# Shaping a minibinder against a four-helix bundle protein

The site on this four-helix bundle protein poses a mixed chemical problem: leucine, methionine and alanine side chains lie among arginines, lysines, a histidine and a glutamate. A binder has to cover nonpolar surface while accommodating the charged and polar groups nearby.

Target sequence: MNYESLEVWQRSVEVSVRVYQLLEGTRDFGFKDQICRSAVSVPSNIAEGCERIHSKEKINFLSIAKGSVGELKTQLIIGQRIGHIAQKDANQLTTECETISRMIGALITHNKKRMN

Starting minibinder, 93 residues: MSVKEILEAKIKEAEKNGEDPEIIKVLKNGLDLLEDLLANSPADPKLDRQSLMAVAEMDISELSKKQKKKGEKVLKELDKALKKAIKEAEAAQ

Structure prediction before any mutation:
């Protein structure tokens, strides 16, 4: 099955797009580079995990994706507090990050059961 | 009907209709996941659906080409039922 059909992948791509849009006008290039890299890492590592055959490798890439979601959520909060991201947008995206993180967690738990 | 009840009904239907055992196994593993989620958190139908579909879709992708085609059809019908039930529950509030 193509990972592009997975809702968790689709939603993480949309988050990445939204992060780029929100930071298009920033002159804080260091912050922009860090947050955009974290955002893109989420769907990239979900896709990488989906392309792996063995559960151990799937868990590894999904764990990286989950860590990147936590990093992204943290950067959204920082971005809001330093004035780069409006509070409403940060609230929307951090809520979405929480949902994506739980979906990735379900995939990790499931793959751990299948290692036996 | 809850997400769990809809999945349970789908498993019973699949067993009665003689569905491919590997596809039934995917559905039962999804039920095991839902039971874990409900044991640790209150029901959240939208998140429960999303988690179930993510796991089931990944499992189906690992089956043979013929089984994958059958499984995708089964999951499409399951997801349609789940979305309908969630929408109806929201409208009744």
């Amino acid at each position: 099955m193509n990972y592009e059909s997975l809702e968790v992948w689709q939603r993480s791509v949309e988050v990445s797009v939204r992060v780029y849009q929100l930071l298009e006008g920033t002159r804080d290039f260091g912050f922009k580079d860090q947050i955009c890299r974290s955002a893109v890492s989420v769907p990239s590592n979900i896709a990488e995990g989906c392309e792996r055959i063995h559960s151990k490798e799937k868990i590894n890439f999904l764990s990286i994706a989950k860590g990147s979601v936590g990093e992204l959520k943290t950067q959204l909060i920082i971005g809001q507090r330093i004035g780069h991201i409006a509070q409403k947008d940060a609230n929307q995206l951090t809520t979405e990050c929480e949902t994506i993180s739980r979906m990735i967690g379900a995939l990790i738990t499931h793959n751990k059961k299948r290692m036996n | 009907m809850s997400v769990k009840e809809i999945l349970e009904a789908k498993i019973k239907e699949a067993e009665k209709n003689g569905e491919d055992p590997e596809i039934i196994k995917v559905l039962k593993n999804g039920l095991d996941l839902l039971e874990d989620l409900l044991a640790n958190s209150p029901a959240d139908p939208k998140l429960d659906r999303q988690s179930l579909m993510a796991v089931a879709e990944m499992d189906i992708s690992e089956l043979s080409k013929k089984q994958k085609k059958k499984g995708e059809k089964v999951l499409k019908e399951l997801d349609k039922a789940l979305k309908k039930a969630i929408k109806e529950a929201e409208a009744a509030q």

All structures and binding effects described here are computed, and none is an experimental measurement. Each mutant is made from, and compared with, the best design so far, called the parent. Mutations are always in the binder, whose helix 3 supplies most of the starting interface.

## S51T

Problem: S51, on helix 3, only grazes target A106. What does threonine's extra methyl group do?

Solution: Predicted affinity decreases, and the starting design remains the parent. The mutant cannot be placed reliably on the target, so contacts offer no explanation. Threonine's branching next to the backbone may suit this helical position poorly.

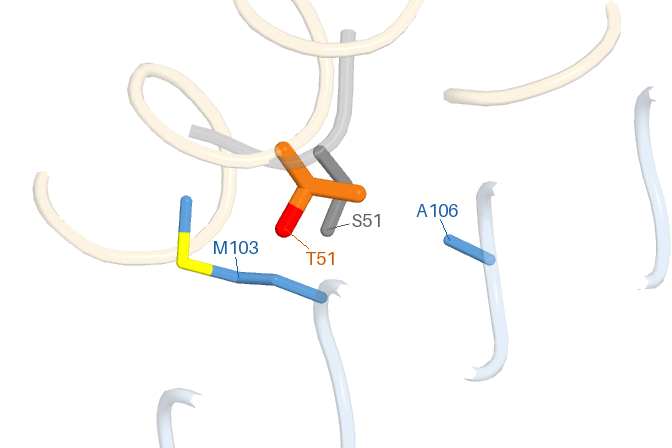
S51T near target M103 and A106, with the old side chain gray, the new one orange and target residues blue. These views use one predicted model apiece and draw its polar contacts as dashes; the text follows the consensus of the predictions, so the two can differ.

## Q50D

Problem: Q50, on helix 3, rests against target M103. How does a shorter, negatively charged side chain fare?

Solution: The modelled interaction gets much stronger, and this mutant becomes the parent. D50 keeps the contact with target M103, adds T99 and forms a salt bridge with R11. That pairing probably outweighs the repulsion from target E7, now close to both D50 and binder D79. Binder N29 also gains contact with target H110.

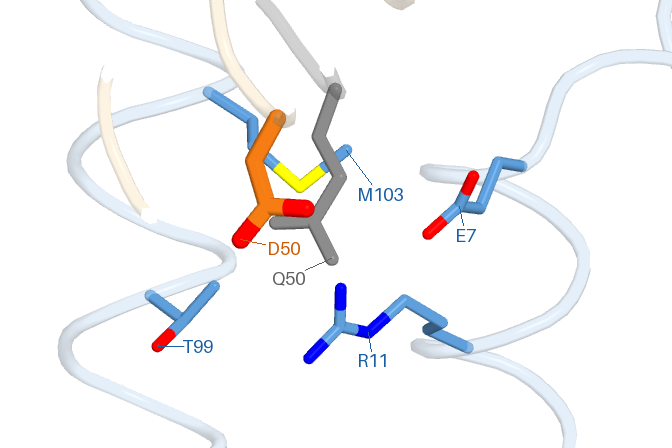
Q50D with target E7, R11, T99 and M103.

## S61L

Problem: S61, on helix 3, has no consistent target partner in the parent. What happens with leucine?

Solution: Predicted affinity increases, and S61L is carried forward. L61 reaches target N2 and L6, and binder M58 now meets L6 too. The larger side chain likely buries surface that serine leaves exposed.

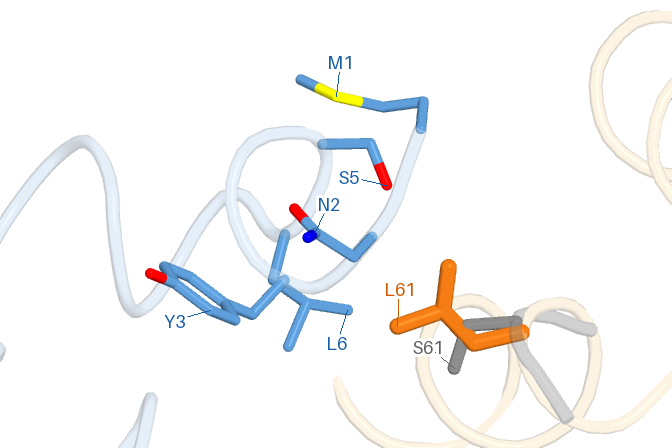
S61L beside the target's N-terminal residues, including N2 and L6.

## A54M and E57R

Problem: On helix 3, A54 sits against target M103 and L107. Binder E57 touches target L6 and hydrogen-bonds to the backbone of E7, despite that residue's like charge. What follows from enlarging the alanine and reversing the glutamate's charge?

Solution: The pair is expected to hurt greatly and is dropped. M54 adds contact with target V8, but R57 has no stable partner, and binder R49 loses its salt bridge to target E7. Crowding at 54 or the lost hydrogen bond could be responsible; this mutant cannot separate them.

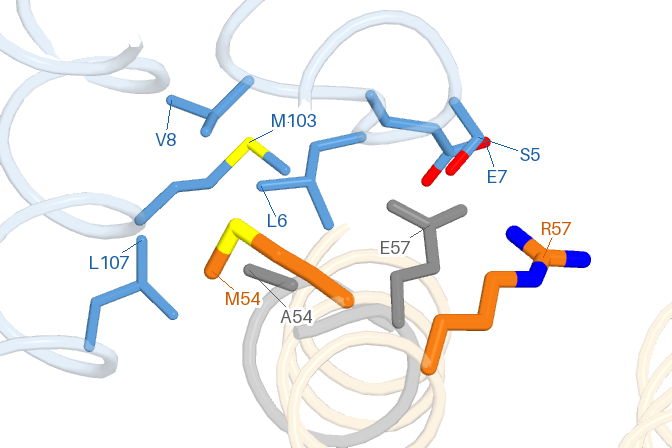
A54M and E57R with target L6, E7, V8, M103 and L107.

## D36E

Problem: D36, on helix 2, forms a salt bridge with target K113. Does the length of the acid matter?

Solution: Predicted affinity is essentially unchanged, so D36 stays. E36 makes the same bridge, while binder L33 loses contact with target A106. The flexible lysine can presumably accommodate either length.

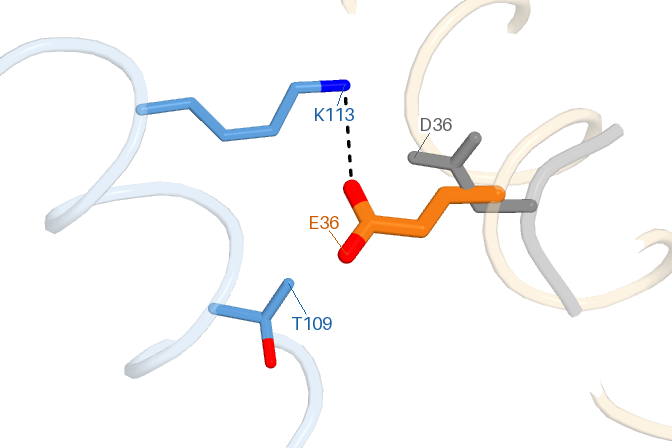
D36E with target T109 and K113.

## E57F

Problem: Binder E57 lies against target L6 and bonds to the backbone of E7. How does an aromatic ring compare?

Solution: The modelled interaction gets far weaker, and the parent keeps E57. No dependable bound structure emerges. Phenylalanine removes the like-charge pairing but cannot accept the backbone hydrogen bond, which may matter more.

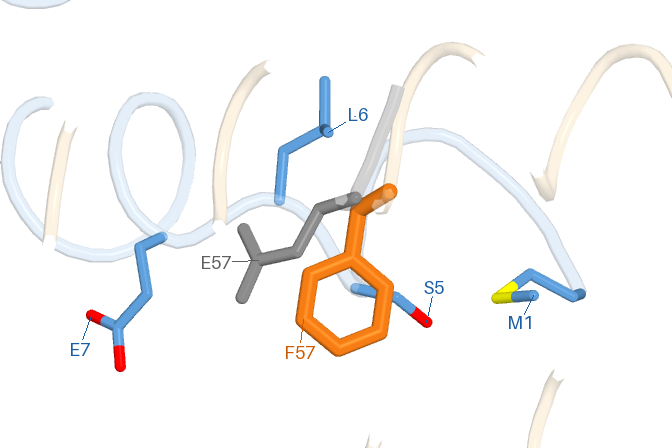
E57F with target M1, S5, L6 and E7.

## A54W

Problem: The methyl group of binder A54 meets target M103 and L107. What does tryptophan do against these nonpolar neighbours?

Solution: Predicted affinity decreases sharply, and the mutation is discarded. The mutant has no convincing placement on the target. A plausible reading is that the helices approach too closely here to admit an indole ring.

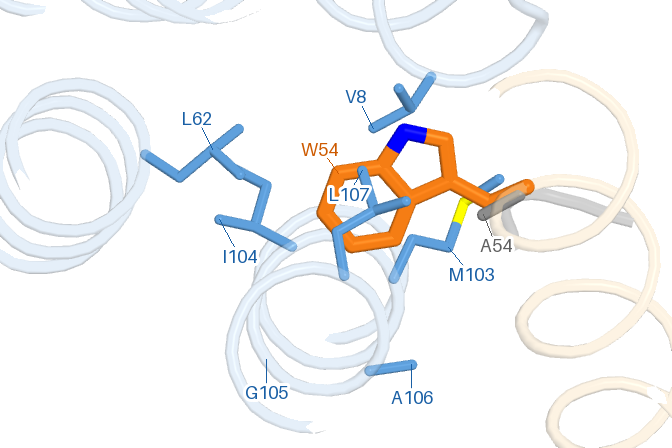
A54W laid onto the parent's pose, with target residues including V8, L62, M103 and L107.

## A54F

Problem: Phenylalanine is smaller than tryptophan. How does it fare in place of binder A54, against target M103 and L107?

Solution: It too is expected to hurt badly, so alanine stays. The bound arrangement is again uncertain. Every larger residue tried here, including methionine in the double mutant, accompanies a large predicted loss, which suggests a tight limit on size.

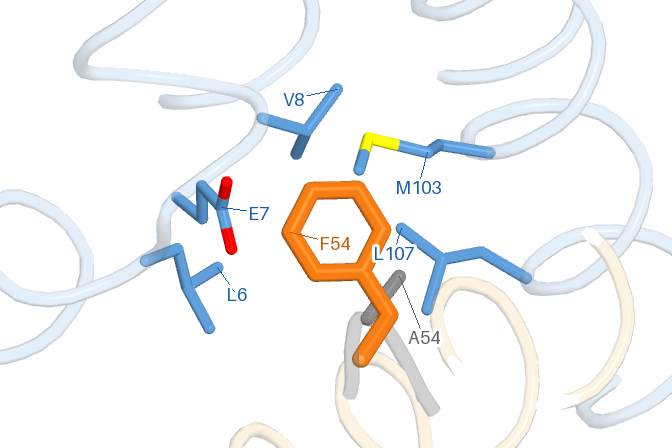
A54F with target L6, E7, V8, M103 and L107.

## V55N

Problem: V55, on helix 3, nestles against target A106, L107 and H110. What does a polar amide of similar size do?

Solution: The modelled interaction becomes much weaker, and V55 is retained. N55 hydrogen-bonds to the backbone of target A106 and still touches L107 and H110. Elsewhere, binder L33, M58 and E62 lose their contacts with target A106, L6 and R114, respectively. The new bond probably fails to repay the cost of stripping water from the amide.

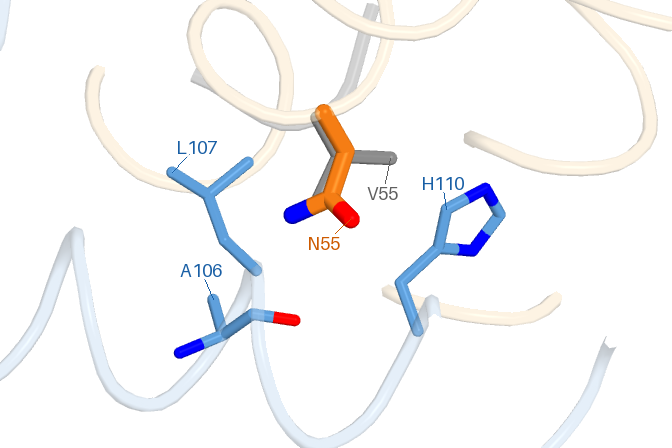
V55N with target A106, L107 and H110.

## M58K

Problem: M58, on helix 3, spans target L6 and L107. What changes with lysine, also long and flexible but charged?

Solution: Predicted affinity decreases, leaving the parent in place. K58 still touches target L107 but loses L6 and sits near R114. A positive charge beside a leucine and an arginine is the likely liability.

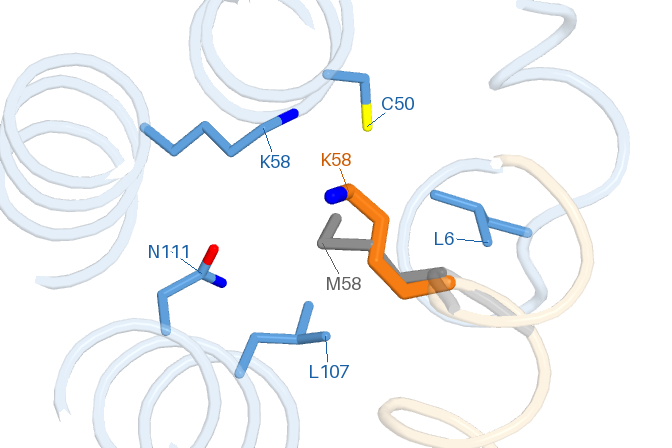
M58K with target L6, C50, K58, L107 and N111.

## L47N and S51L

Problem: On helix 3, L47 leans on target R102, while S51 only brushes R102 and A106. What if the first turns polar and the second nonpolar?

Solution: Together they are expected to help, and the double mutant becomes the parent. N47 hydrogen-bonds to target R102, and L51 fits against R102, M103 and A106. These gains appear to outweigh the contacts that binder L33, V55 and M58 lose with target A106, L107 and L6, respectively. Neither mutation is tested alone, so neither can take the credit.

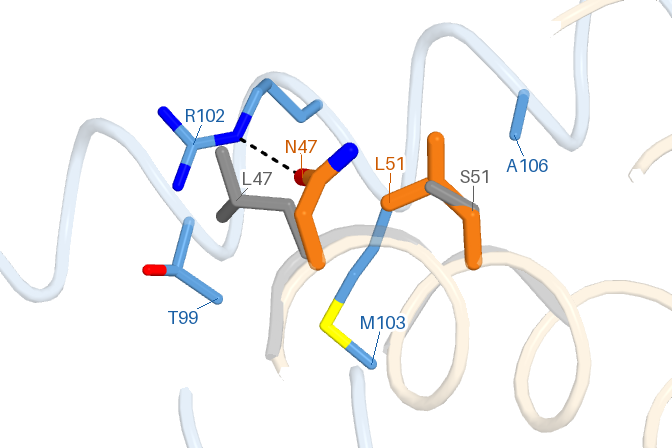
L47N and S51L with target T99, R102, M103 and A106.

## D59E

Problem: D59, on helix 3, touches and hydrogen-bonds to target H110 and forms a salt bridge with R114. What does an extra methylene do?

Solution: The modelled interaction is about as strong as before, and D59 stays. E59 still touches target H110 but makes neither polar interaction. The contacts do not explain why this costs so little.

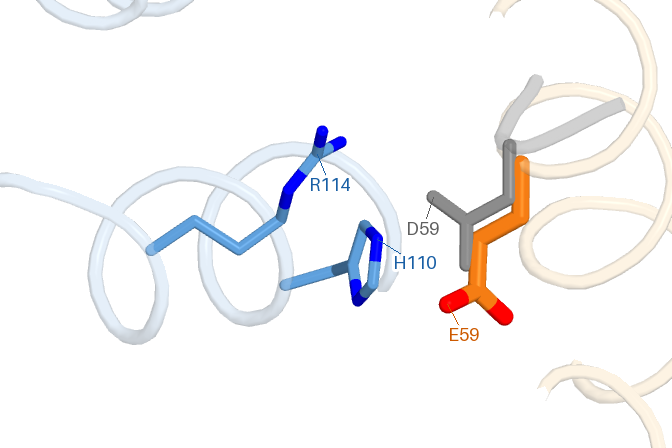
D59E with target H110 and R114.

## V55I

Problem: Binder V55 now contacts target A106 and H110. How does the somewhat larger isoleucine compare?

Solution: Predicted affinity holds steady, and the parent keeps valine. I55 retains both contacts and also reaches target L107. Set beside V55N, this suggests that nonpolar character matters more here than a small difference in size.

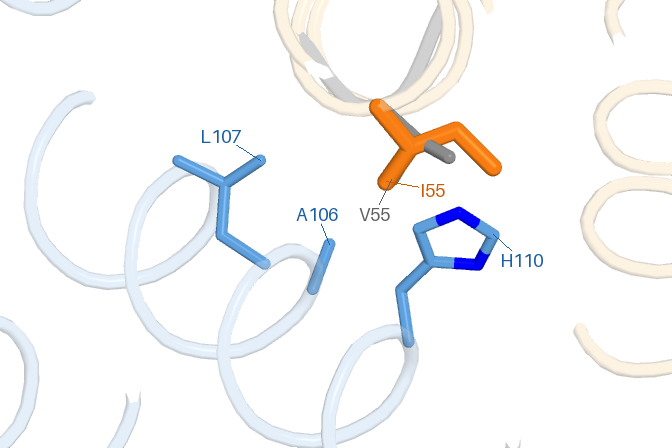
V55I with target A106, L107 and H110.

## E62D

Problem: E62, on helix 3, forms salt bridges with target K58 and R114. What is the effect of shortening it?

Solution: The mutation is expected to be neutral and is not carried forward. D62 pairs with target R114 alone, so the bridge to K58 seems dispensable.

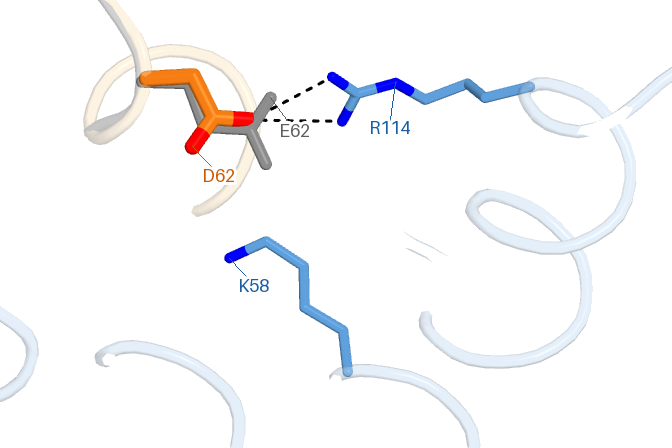
E62D with target K58 and R114.

## E62R

Problem: What if binder E62, the partner of target K58 and R114, becomes positively charged?

Solution: There is little change in predicted affinity, and the parent stands. R62 lies against target K58 and R114 despite their like charges and hydrogen-bonds to N111, while binder M58 regains target L6. These contacts may offset the repulsion, or the original bridges may contribute little.

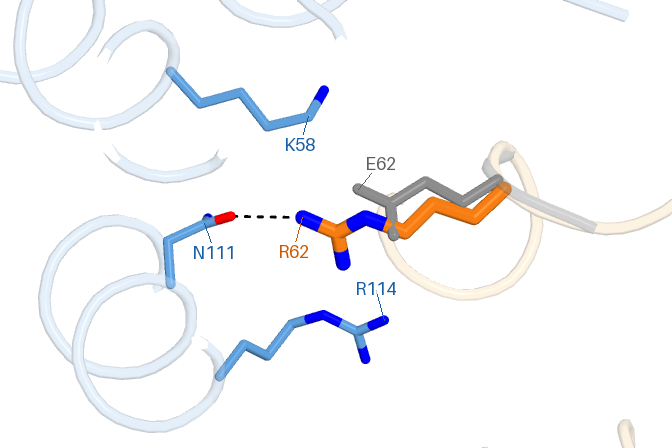
E62R with target K58, N111 and R114.

## D36W

Problem: Binder D36 pairs with target K113. How does a large aromatic side chain fare in its place?

Solution: The modelled interaction gets weaker, so D36 remains. W36 finds no lasting contact with the target. Since glutamate keeps the salt bridge and is tolerated, losing that bridge is the probable cause.

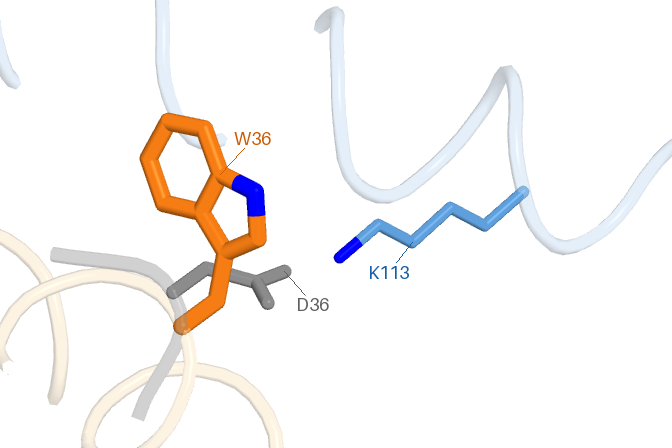
D36W with target K113.

## E57L

Problem: In the current parent, E57 hydrogen-bonds to the backbone of target E7 and lies near its negative charge. What does leucine do here?

Solution: Predicted affinity decreases steeply, and E57 is kept. L57 merely skims target S5, L6 and E7. None of the replacements tried at 57 can accept a hydrogen bond as glutamate does, which points to the backbone bond as an anchor.

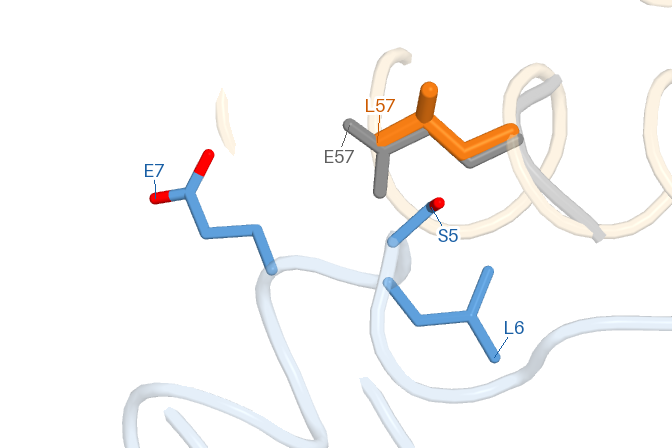
E57L with target S5, L6 and E7.

## E62P

Problem: Binder E62 reaches target K58 and R114 from helix 3. What happens with proline?

Solution: This mutation is expected to hurt severely and is not adopted. No trustworthy bound structure results. Because aspartate and arginine are both tolerated, the likely cause lies in the backbone: proline lacks the amide hydrogen that a helix uses and may distort helix 3.

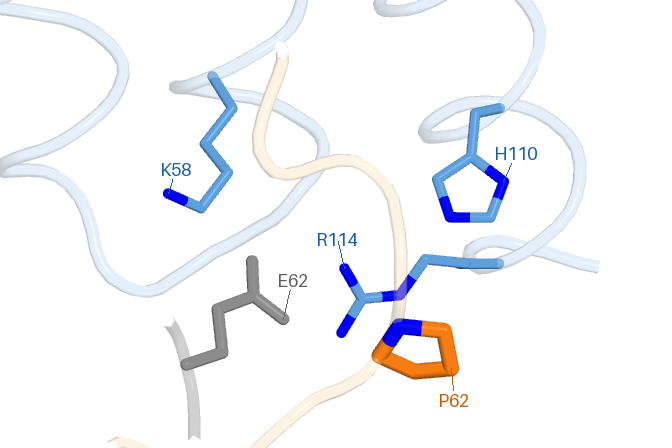
E62P laid onto the parent's pose, with target K58, H110 and R114.

## The design with L47N, Q50D, S51L and S61L

The best design overall carries these four mutations. Its modelled interaction is far stronger than that of the starting design, and its interface is predicted with confidence.

Final sequence: MSVKEILEAKIKEAEKNGEDPEIIKVLKNGLDLLEDLLANSPADPKNDRDLLMAVAEMDILELSKKQKKKGEKVLKELDKALKKAIKEAEAAQ

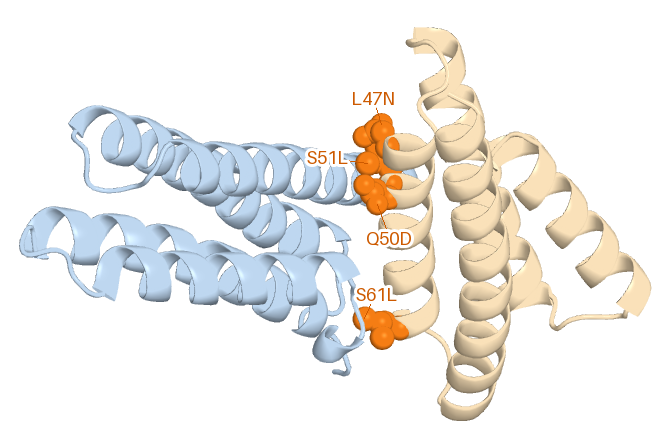
The whole final complex, with the target pale blue, the binder pale orange and side chains that differ from the start as orange spheres.

## What this target wants from a binder

The predictions favor a helix that lays nonpolar side chains over target M103, A106 and L107. That means a small alanine at binder position 54, valine or isoleucine at 55, and methionine at 58. Leucine at 61 extends the contact to target N2 and L6. Leucine at 51 is favored as a pair with asparagine at 47, which hydrogen-bonds to target R102.

Around this patch, the models favor three acids on the binder: aspartate at 50 for target R11, glutamate at 57 for the backbone of target E7, and either acid at 36 for target K113. Binder positions 59 and 62 are more forgiving, as both can give up salt bridges with little predicted cost.

The predictions argue against bulk at 54, a polar amide at 55, lysine at 58, threonine at 51, nonpolar replacements for the acids at 36 and 57, and proline at 62 in the main binding helix.